Scientist: The target is a phosphate ABC transporter substrate-binding protein from Pseudoalteromonas xiamenensis, possibly just one domain of it. The site takes in its C-terminal strand and nearby loops and helices.

The target sequence is: MLLSMSPAVSAEVAVIVHPSNNVALDKAEIERIFLGKSKAFSSGETAIPTNLAAGAATRSEFEDKVLGRTSAQVNAYWAKLVFTGKGTKPKELDSDGQVTEFVAGNVGAIAYVAASSVTGNVKVVATF

The starting nanobody is: EVQLVESGGGLVQAGGSLRLSCVASGINISGHLLAWYRQPPGNERDWVATISRRHTFYADSVKGRFTVSRDNAKNTLYLQMNSLEPEDTATYYCWDQKARIWGQGTLVTVSS

Predicted structure:
Amino acid sequence: MLLSMSPAVSAEVAVIVHPSNNVALDKAEIERIFLGKSKAFSSGETAIPTNLAAGAATRSEFEDKVLGRTSAQVNAYWAKLVFTGKGTKPKELDSDGQVTEFVAGNVGAIAYVAASSVTGNVKVVATF
Amino acid sequence: EVQLVESGGGLVQAGGSLRLSCVASGINISGHLLAWYRQPPGNERDWVATISRRHTFYADSVKGRFTVSRDNAKNTLYLQMNSLEPEDTATYYCWDQKARIWGQGTLVTVSS
Repeated sequence: MLLSMSPAVSAEVAVIVHPSNNVALDKAEIERIFLGKSKAFSSGETAIPTNLAAGAATRSEFEDKVLGRTSAQVNAYWAKLVFTGKGTKPKELDSDGQVTEFVAGNVGAIAYVAASSVTGNVKVVATF
Repeated sequence: EVQLVESGGGLVQAGGSLRLSCVASGINISGHLLAWYRQPPGNERDWVATISRRHTFYADSVKGRFTVSRDNAKNTLYLQMNSLEPEDTATYYCWDQKARIWGQGTLVTVSS
């Protein structure tokens, strides 16, 4: 039996890409990119998924809302892929500011930040 | 049948204002991520603005001049465009992320 949980007000998570990237993405495509199951956007451009560092609250929100996984499950998923040589973990950055700066400078980048941290030099393709 | 229909485009002098509408039918847009894009003549489609359930986001080129909003009761997305510049000349499209559909576009021409 699931326990009744109080609604938590959490910051909306924004998925961002380079402003020249004209892709329109849904949740399933974003999930495939961040789990290494898709390596390119529908345009053919190579996708470069970027994470916040482990322990960031926004990273945990993204993992839950978009990937449908706990941080432990995501860690286990990647540990298996890396151990078997079937994937490489996404790049990690230490702050929303570093993420927006990286995305603004890299055409194939896809990342996430708190919605309040979005800057006008990146394009928001989804929120969660 | 699900569709988005833009309207409100036209010819306007630089410095003027226009309000674009995007009316949805066959789908309820409440809570959806919606966006405006524009395609300047001879160029690729560029992102303009996004509205989520709780936030709005703008490209740097339009921030402070354009305002995106929605009226869920009218099933309509809006783009208020102020201080228009010739560079804003484009066909404007709305996009519904959840439904994965585009509108047909409305042409905005800004004369100098």

Colleague: Numbering runs sequentially along each chain, without an antibody scheme. All structures and binding outcomes here are predictions from modeled interfaces, not measurements.

Scientist: The starting nanobody has no reliable placement on the target, so its Phe57, in CDR2, has no assignable contacts. What does F57N do?

Colleague: Predicted binding is reduced, though the comparison is uncertain because neither design docks convincingly. The start remains the working design.

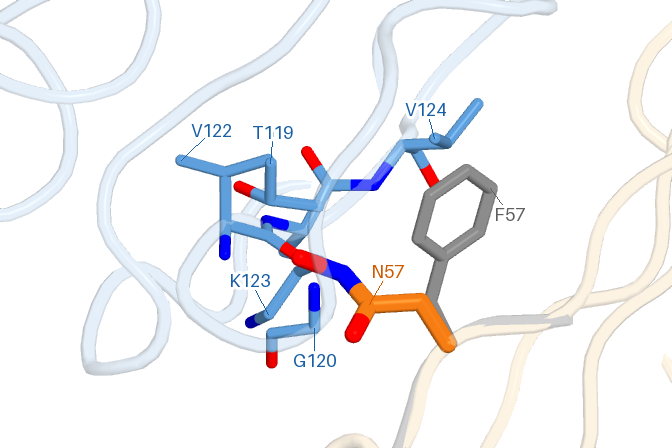
F57N near target Val122 and Val124, with the old binder overlaid on the new pose, the old side chain gray, the new one orange and target residues blue. These views use one predicted model apiece and draw its polar contacts as dashes; the discussion ignores those that don't recur across predictions.

Scientist: What about S52T in CDR2 together with R100K in CDR3, where neither old residue has known contacts?

Colleague: Predicted binding is improved, and both are kept. A credible pose appears: Thr52 hydrogen-bonds to target Glu12 and rests on target Thr127, while Lys100 forms a salt bridge with target Asp26. This design cannot separate their contributions.

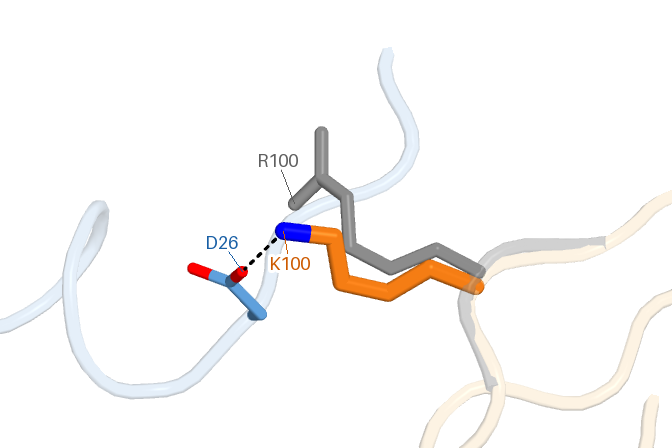
R100K beside target Asp26.

Scientist: With Thr52 touching target Glu12 and Thr127, how does T52I fare?

Colleague: Predicted binding is greatly reduced, and the pose becomes unreliable. Isoleucine keeps threonine's branching but is larger and lacks the hydroxyl, and either difference may matter.

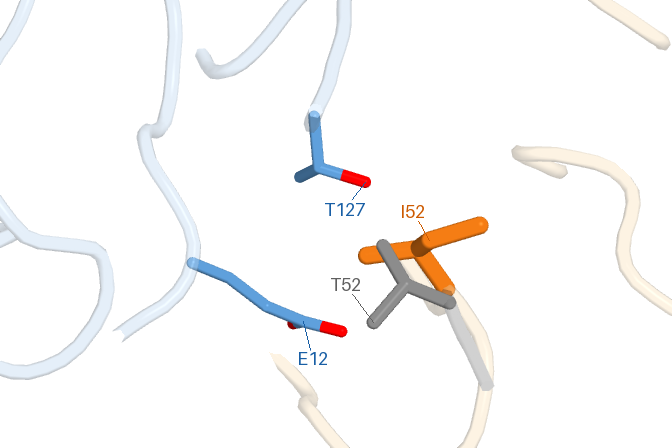
T52I with target Glu12 and Thr127.

Scientist: The binder's Leu33, in CDR1, sits against target Ala126. What happens with L33Y?

Colleague: It sharply reduces predicted binding, leaving no dependable pose. The aromatic ring may be too bulky to lie against the strand.

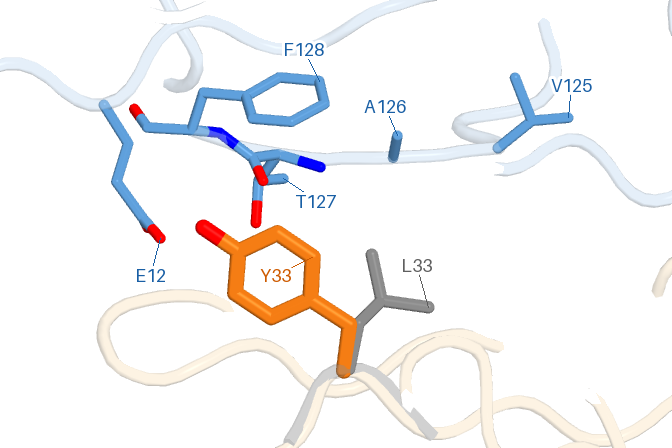
L33Y overlaid on the earlier pose, near target Val125, Ala126 and Thr127.

Scientist: And L33Q, at that same Ala126 contact?

Colleague: Again predicted binding is greatly reduced and the placement uncertain. A polar amide probably makes a poor partner for this nonpolar patch. Leu33 stays.

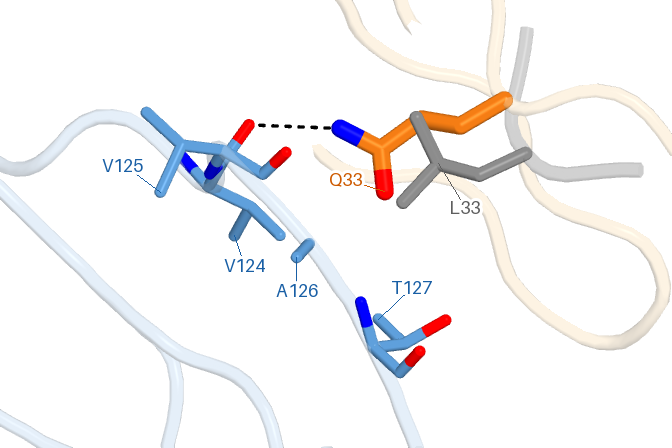
L33Q beside target Val124 through Thr127.

Scientist: Tyr58 in CDR2 only grazes target Gly120. What does Y58H give?

Colleague: Predicted binding is essentially unchanged, so the mutation is not kept. Histidine is just as peripheral, although binder Asp60 now meets target Asn121.

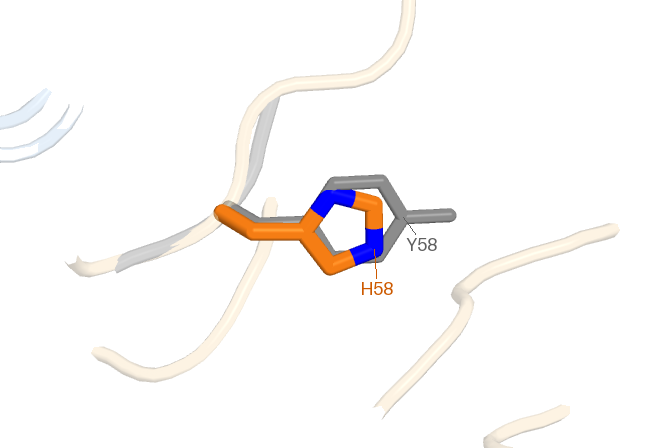
Y58H, with no target residue close enough to draw.

Scientist: What if that lightly touching tyrosine becomes proline, Y58P?

Colleague: Predicted binding is greatly improved, making this the working design. Pro58 still only brushes Gly120, but in the binder's framework, Tyr37 gains a hydrogen bond to target Lys123 and Trp47 settles against target Val122. Proline restricts the backbone, so it may help indirectly by positioning the binder.

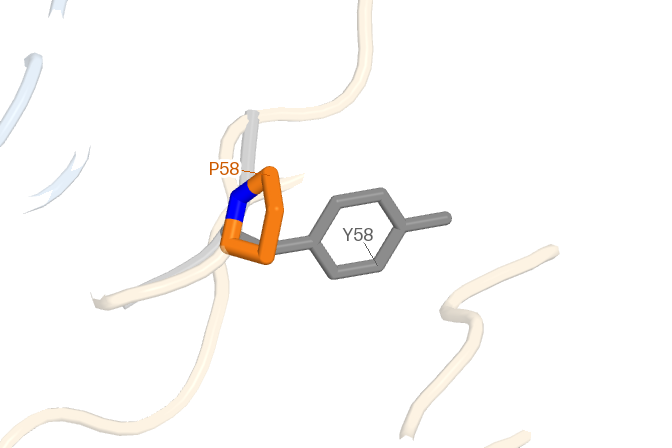
Y58P, with no target residue within drawing range.

Scientist: Thr50, also in CDR2, makes glancing contact with target Val124. How about T50P?

Colleague: Here predicted binding is greatly reduced, with no trustworthy pose. Proline removes a backbone NH and may distort the binder strand leading into the loop.

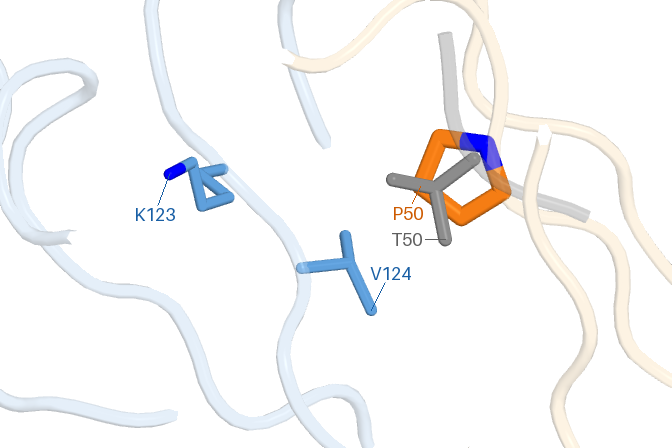
T50P near target Lys123 and Val124.

Scientist: Binder Phe57 now lies against target Val118 and Val124. What comes of F57Q?

Colleague: It improves predicted binding and is carried forward. Gln57 still leans on Val124 and hydrogen-bonds to the backbone of target Val122 and Val124, which a phenyl ring cannot do. The pose shifts: binder Tyr37 reaches target Val23 and Ala24, hydrogen-bonding to the Val23 backbone, while Trp47 leaves Val122 and binder Arg54 and His55 lose contacts with Glu12. The new bonds and packing plausibly outweigh those losses.

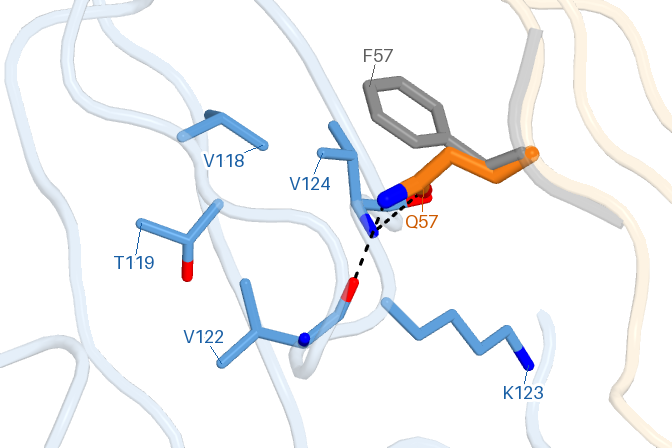
F57Q with target Val118, Val122 and Val124, the old binder overlaid on the new pose.

Scientist: Gln57 holds that backbone, and Trp95 in CDR3 covers target Ala24. What about Q57M with W95I?

Colleague: Together they greatly reduce predicted binding, so neither is kept. Met57 touches target Ala115, Val118 and Val124 without the hydrogen bonds, and Ile95 finds no steady partner. The binder moves, gaining some contacts but pulling Tyr37 off Val23 and Ala24. Either mutation could be responsible, or both.

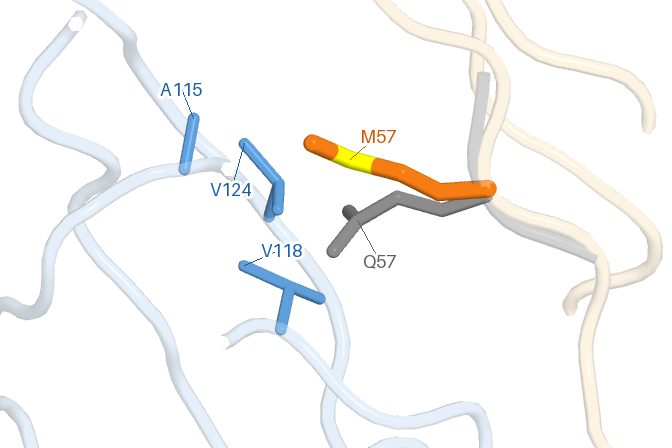
Q57M with target Ala115, Val118 and Val124, the old binder overlaid on the new pose.

Scientist: Binder Leu33 now spans target Val124, Val125 and Ala126. How does L33F compare?

Colleague: Predicted binding is greatly reduced. Phenylalanine touches the same residues, so the contacts do not explain it. As with tyrosine, the ring may simply fit less well.

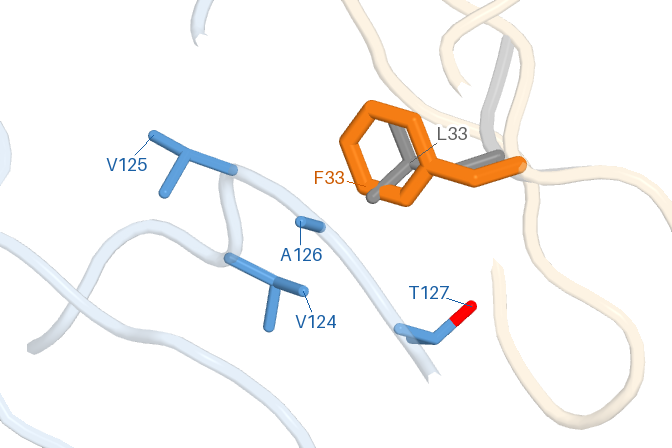
L33F against target Val124 through Thr127.

Scientist: His55 in CDR2 scarcely reaches target Val118. What does H55M do?

Colleague: Predicted binding is improved, and Met55 joins the working design. It packs against Val118, probably because a flexible, nonpolar chain suits valine better than a polar ring does.

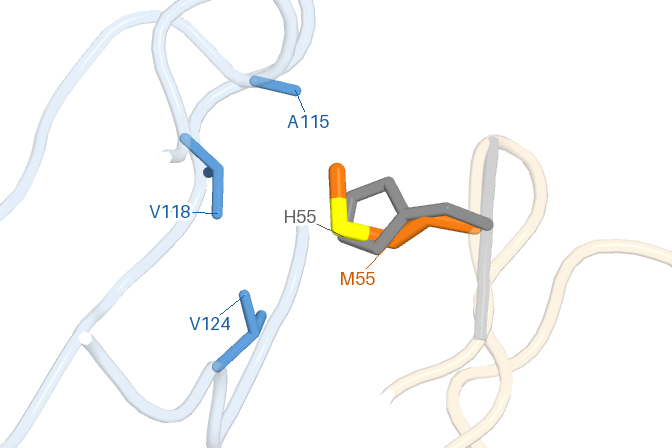
H55M near target Ala115, Val118 and Val124.

Scientist: Gln57 bonds to the backbone of target Val122 and Val124. What about shortening it with Q57N?

Colleague: That reduces predicted binding. Asn57 keeps those bonds and adds contact with Val118, but the pose shifts. Despite gains by binder Trp47 and Arg54, Leu33 leaves target Ala126 and Tyr37 leaves target Val23. The shorter amide may have to pull the binder out of position to reach the backbone.

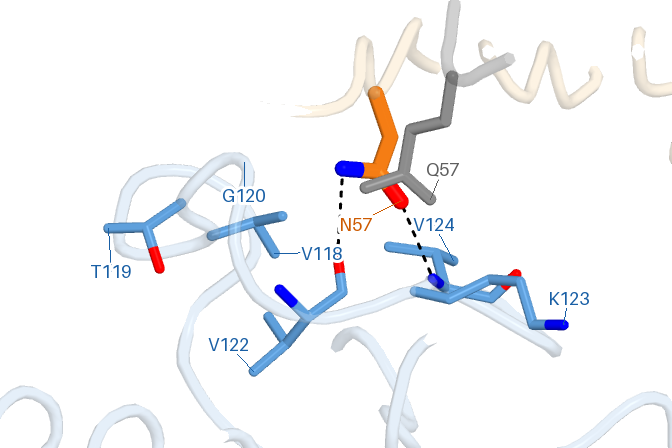
Q57N with target Val118, Val122 and Val124.

Scientist: At binder Leu33, lying along target Val124 to Ala126, what does L33R do?

Colleague: Predicted binding is greatly reduced, and no convincing pose remains. A long, charged side chain seems ill suited to this nonpolar surface.

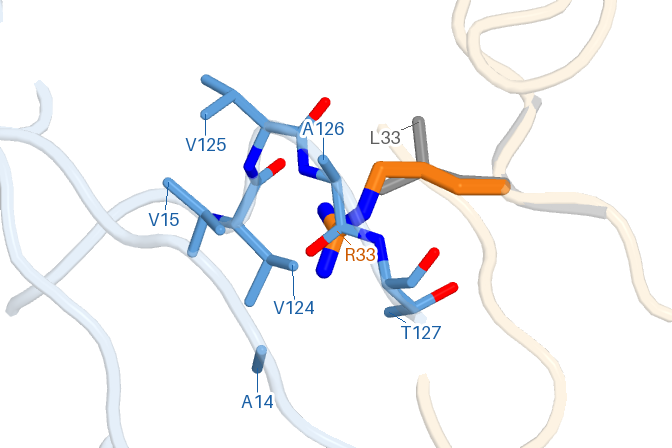
L33R overlaid on the earlier pose, near target Ala14, Val15 and Val124 through Thr127.

Scientist: Arg54 in CDR2 forms a salt bridge with target Glu12 and touches target Ala115. And R54K?

Colleague: Predicted binding is about the same, and arginine stays. Lysine only skims Glu12, which suggests this salt bridge contributes little, perhaps because binder Arg53 can also pair with Glu12.

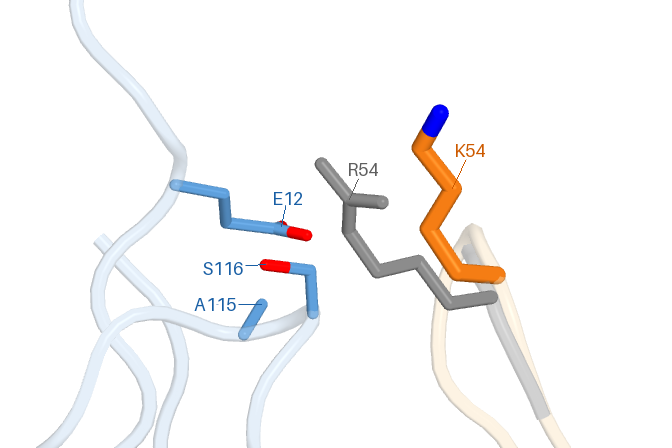
R54K with target Glu12, Ala115 and Ser116.

Scientist: Gln97 in CDR3 hydrogen-bonds to the backbone of target Leu25 and rests on target Ala126. What happens with Q97Y?

Colleague: The result is greatly reduced predicted binding and an unreliable pose. A rigid ring probably crowds the site and cannot reproduce the amide's bond.

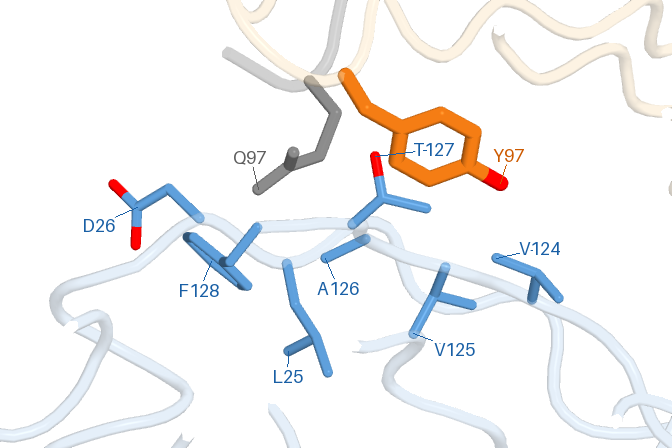
Q97Y near target Leu25, Asp26 and Ala126.

Scientist: Binder Thr52 now just packs against target Thr127. What about reverting it with T52S?

Colleague: Predicted binding is reduced. Serine has no steady target contact, suggesting that threonine's methyl supplies the packing. Since isoleucine also fares worse, the spot seems to suit threonine's size and chemistry.

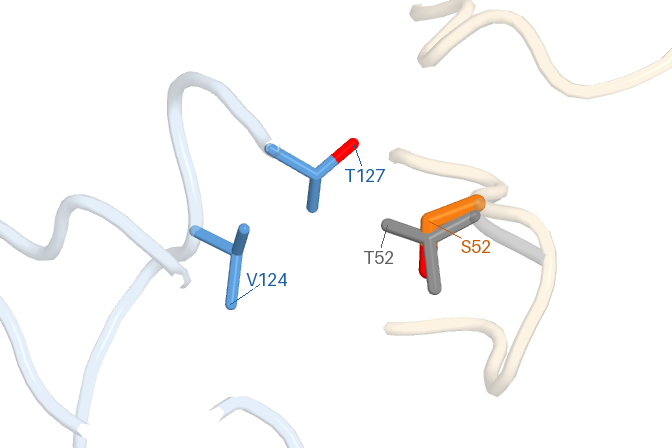
T52S near target Val124 and Thr127.

Scientist: And Q57A, replacing the glutamine that bonds to target Val122 and Val124?

Colleague: Predicted binding is greatly reduced. Alanine makes only faint contact with Val118 and Val124, and the binder shifts, taking Tyr37 off Val23 and Ala24. New contacts from binder Trp47, Met55 and Asp60 apparently cannot replace the amide's anchoring.

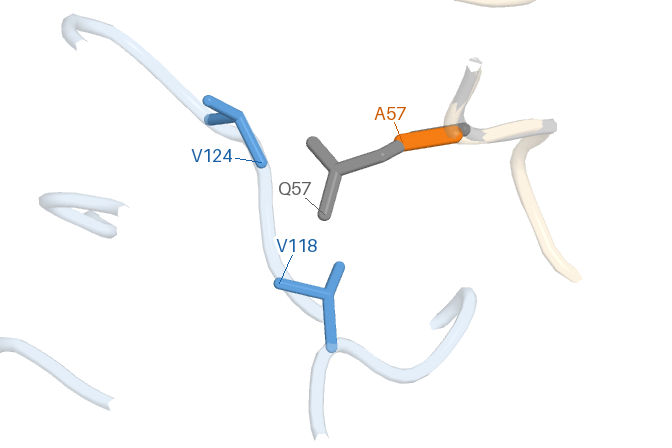
Q57A with target Val118 and Val124, the old binder overlaid on the new pose.

Scientist: Which design is best overall?

Colleague: The one carrying S52T, H55M, F57Q, Y58P and R100K. Its predicted binding is greatly improved over the start, and its interface is modeled with confidence.

Its sequence is: EVQLVESGGGLVQAGGSLRLSCVASGINISGHLLAWYRQPPGNERDWVATITRRMTQPADSVKGRFTVSRDNAKNTLYLQMNSLEPEDTATYYCWDQKAKIWGQGTLVTVSS

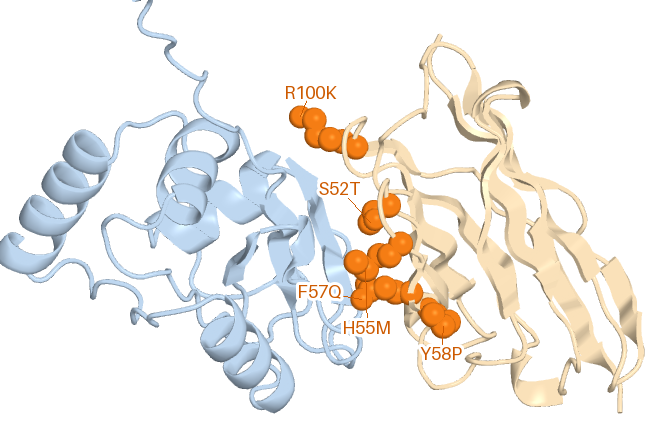
The final complex, with the target pale blue, the binder pale orange and the side chains that differ from the start as orange spheres.

Scientist: So what does this target want from a binder?

Colleague: The predictions favor close packing along the target's C-terminal strand, plus amides that reach exposed backbone. On the binder, that means leucine at 33 against Val124 to Ala126, threonine at 52 against Thr127 and methionine at 55 against Val118. Gln57 bonds to the backbone of Val122 and Val124, and Gln97 to that of Leu25. Proline is favored at 58, apparently indirectly.

Around these, binder Tyr37, Trp95 and Trp102 cover target Ala24, and Tyr37 and Trp47 engage the stretch from Asn22 to Val23 as well as Lys123. Binder Arg53 and Arg54 pair with Glu12, though lysine serves about as well at 54, and Lys100 rests on Asp26. The predictions disfavor aromatic, polar or charged replacements at 33, proline at 50, isoleucine or serine at 52, shorter side chains at 57 and tyrosine at 97.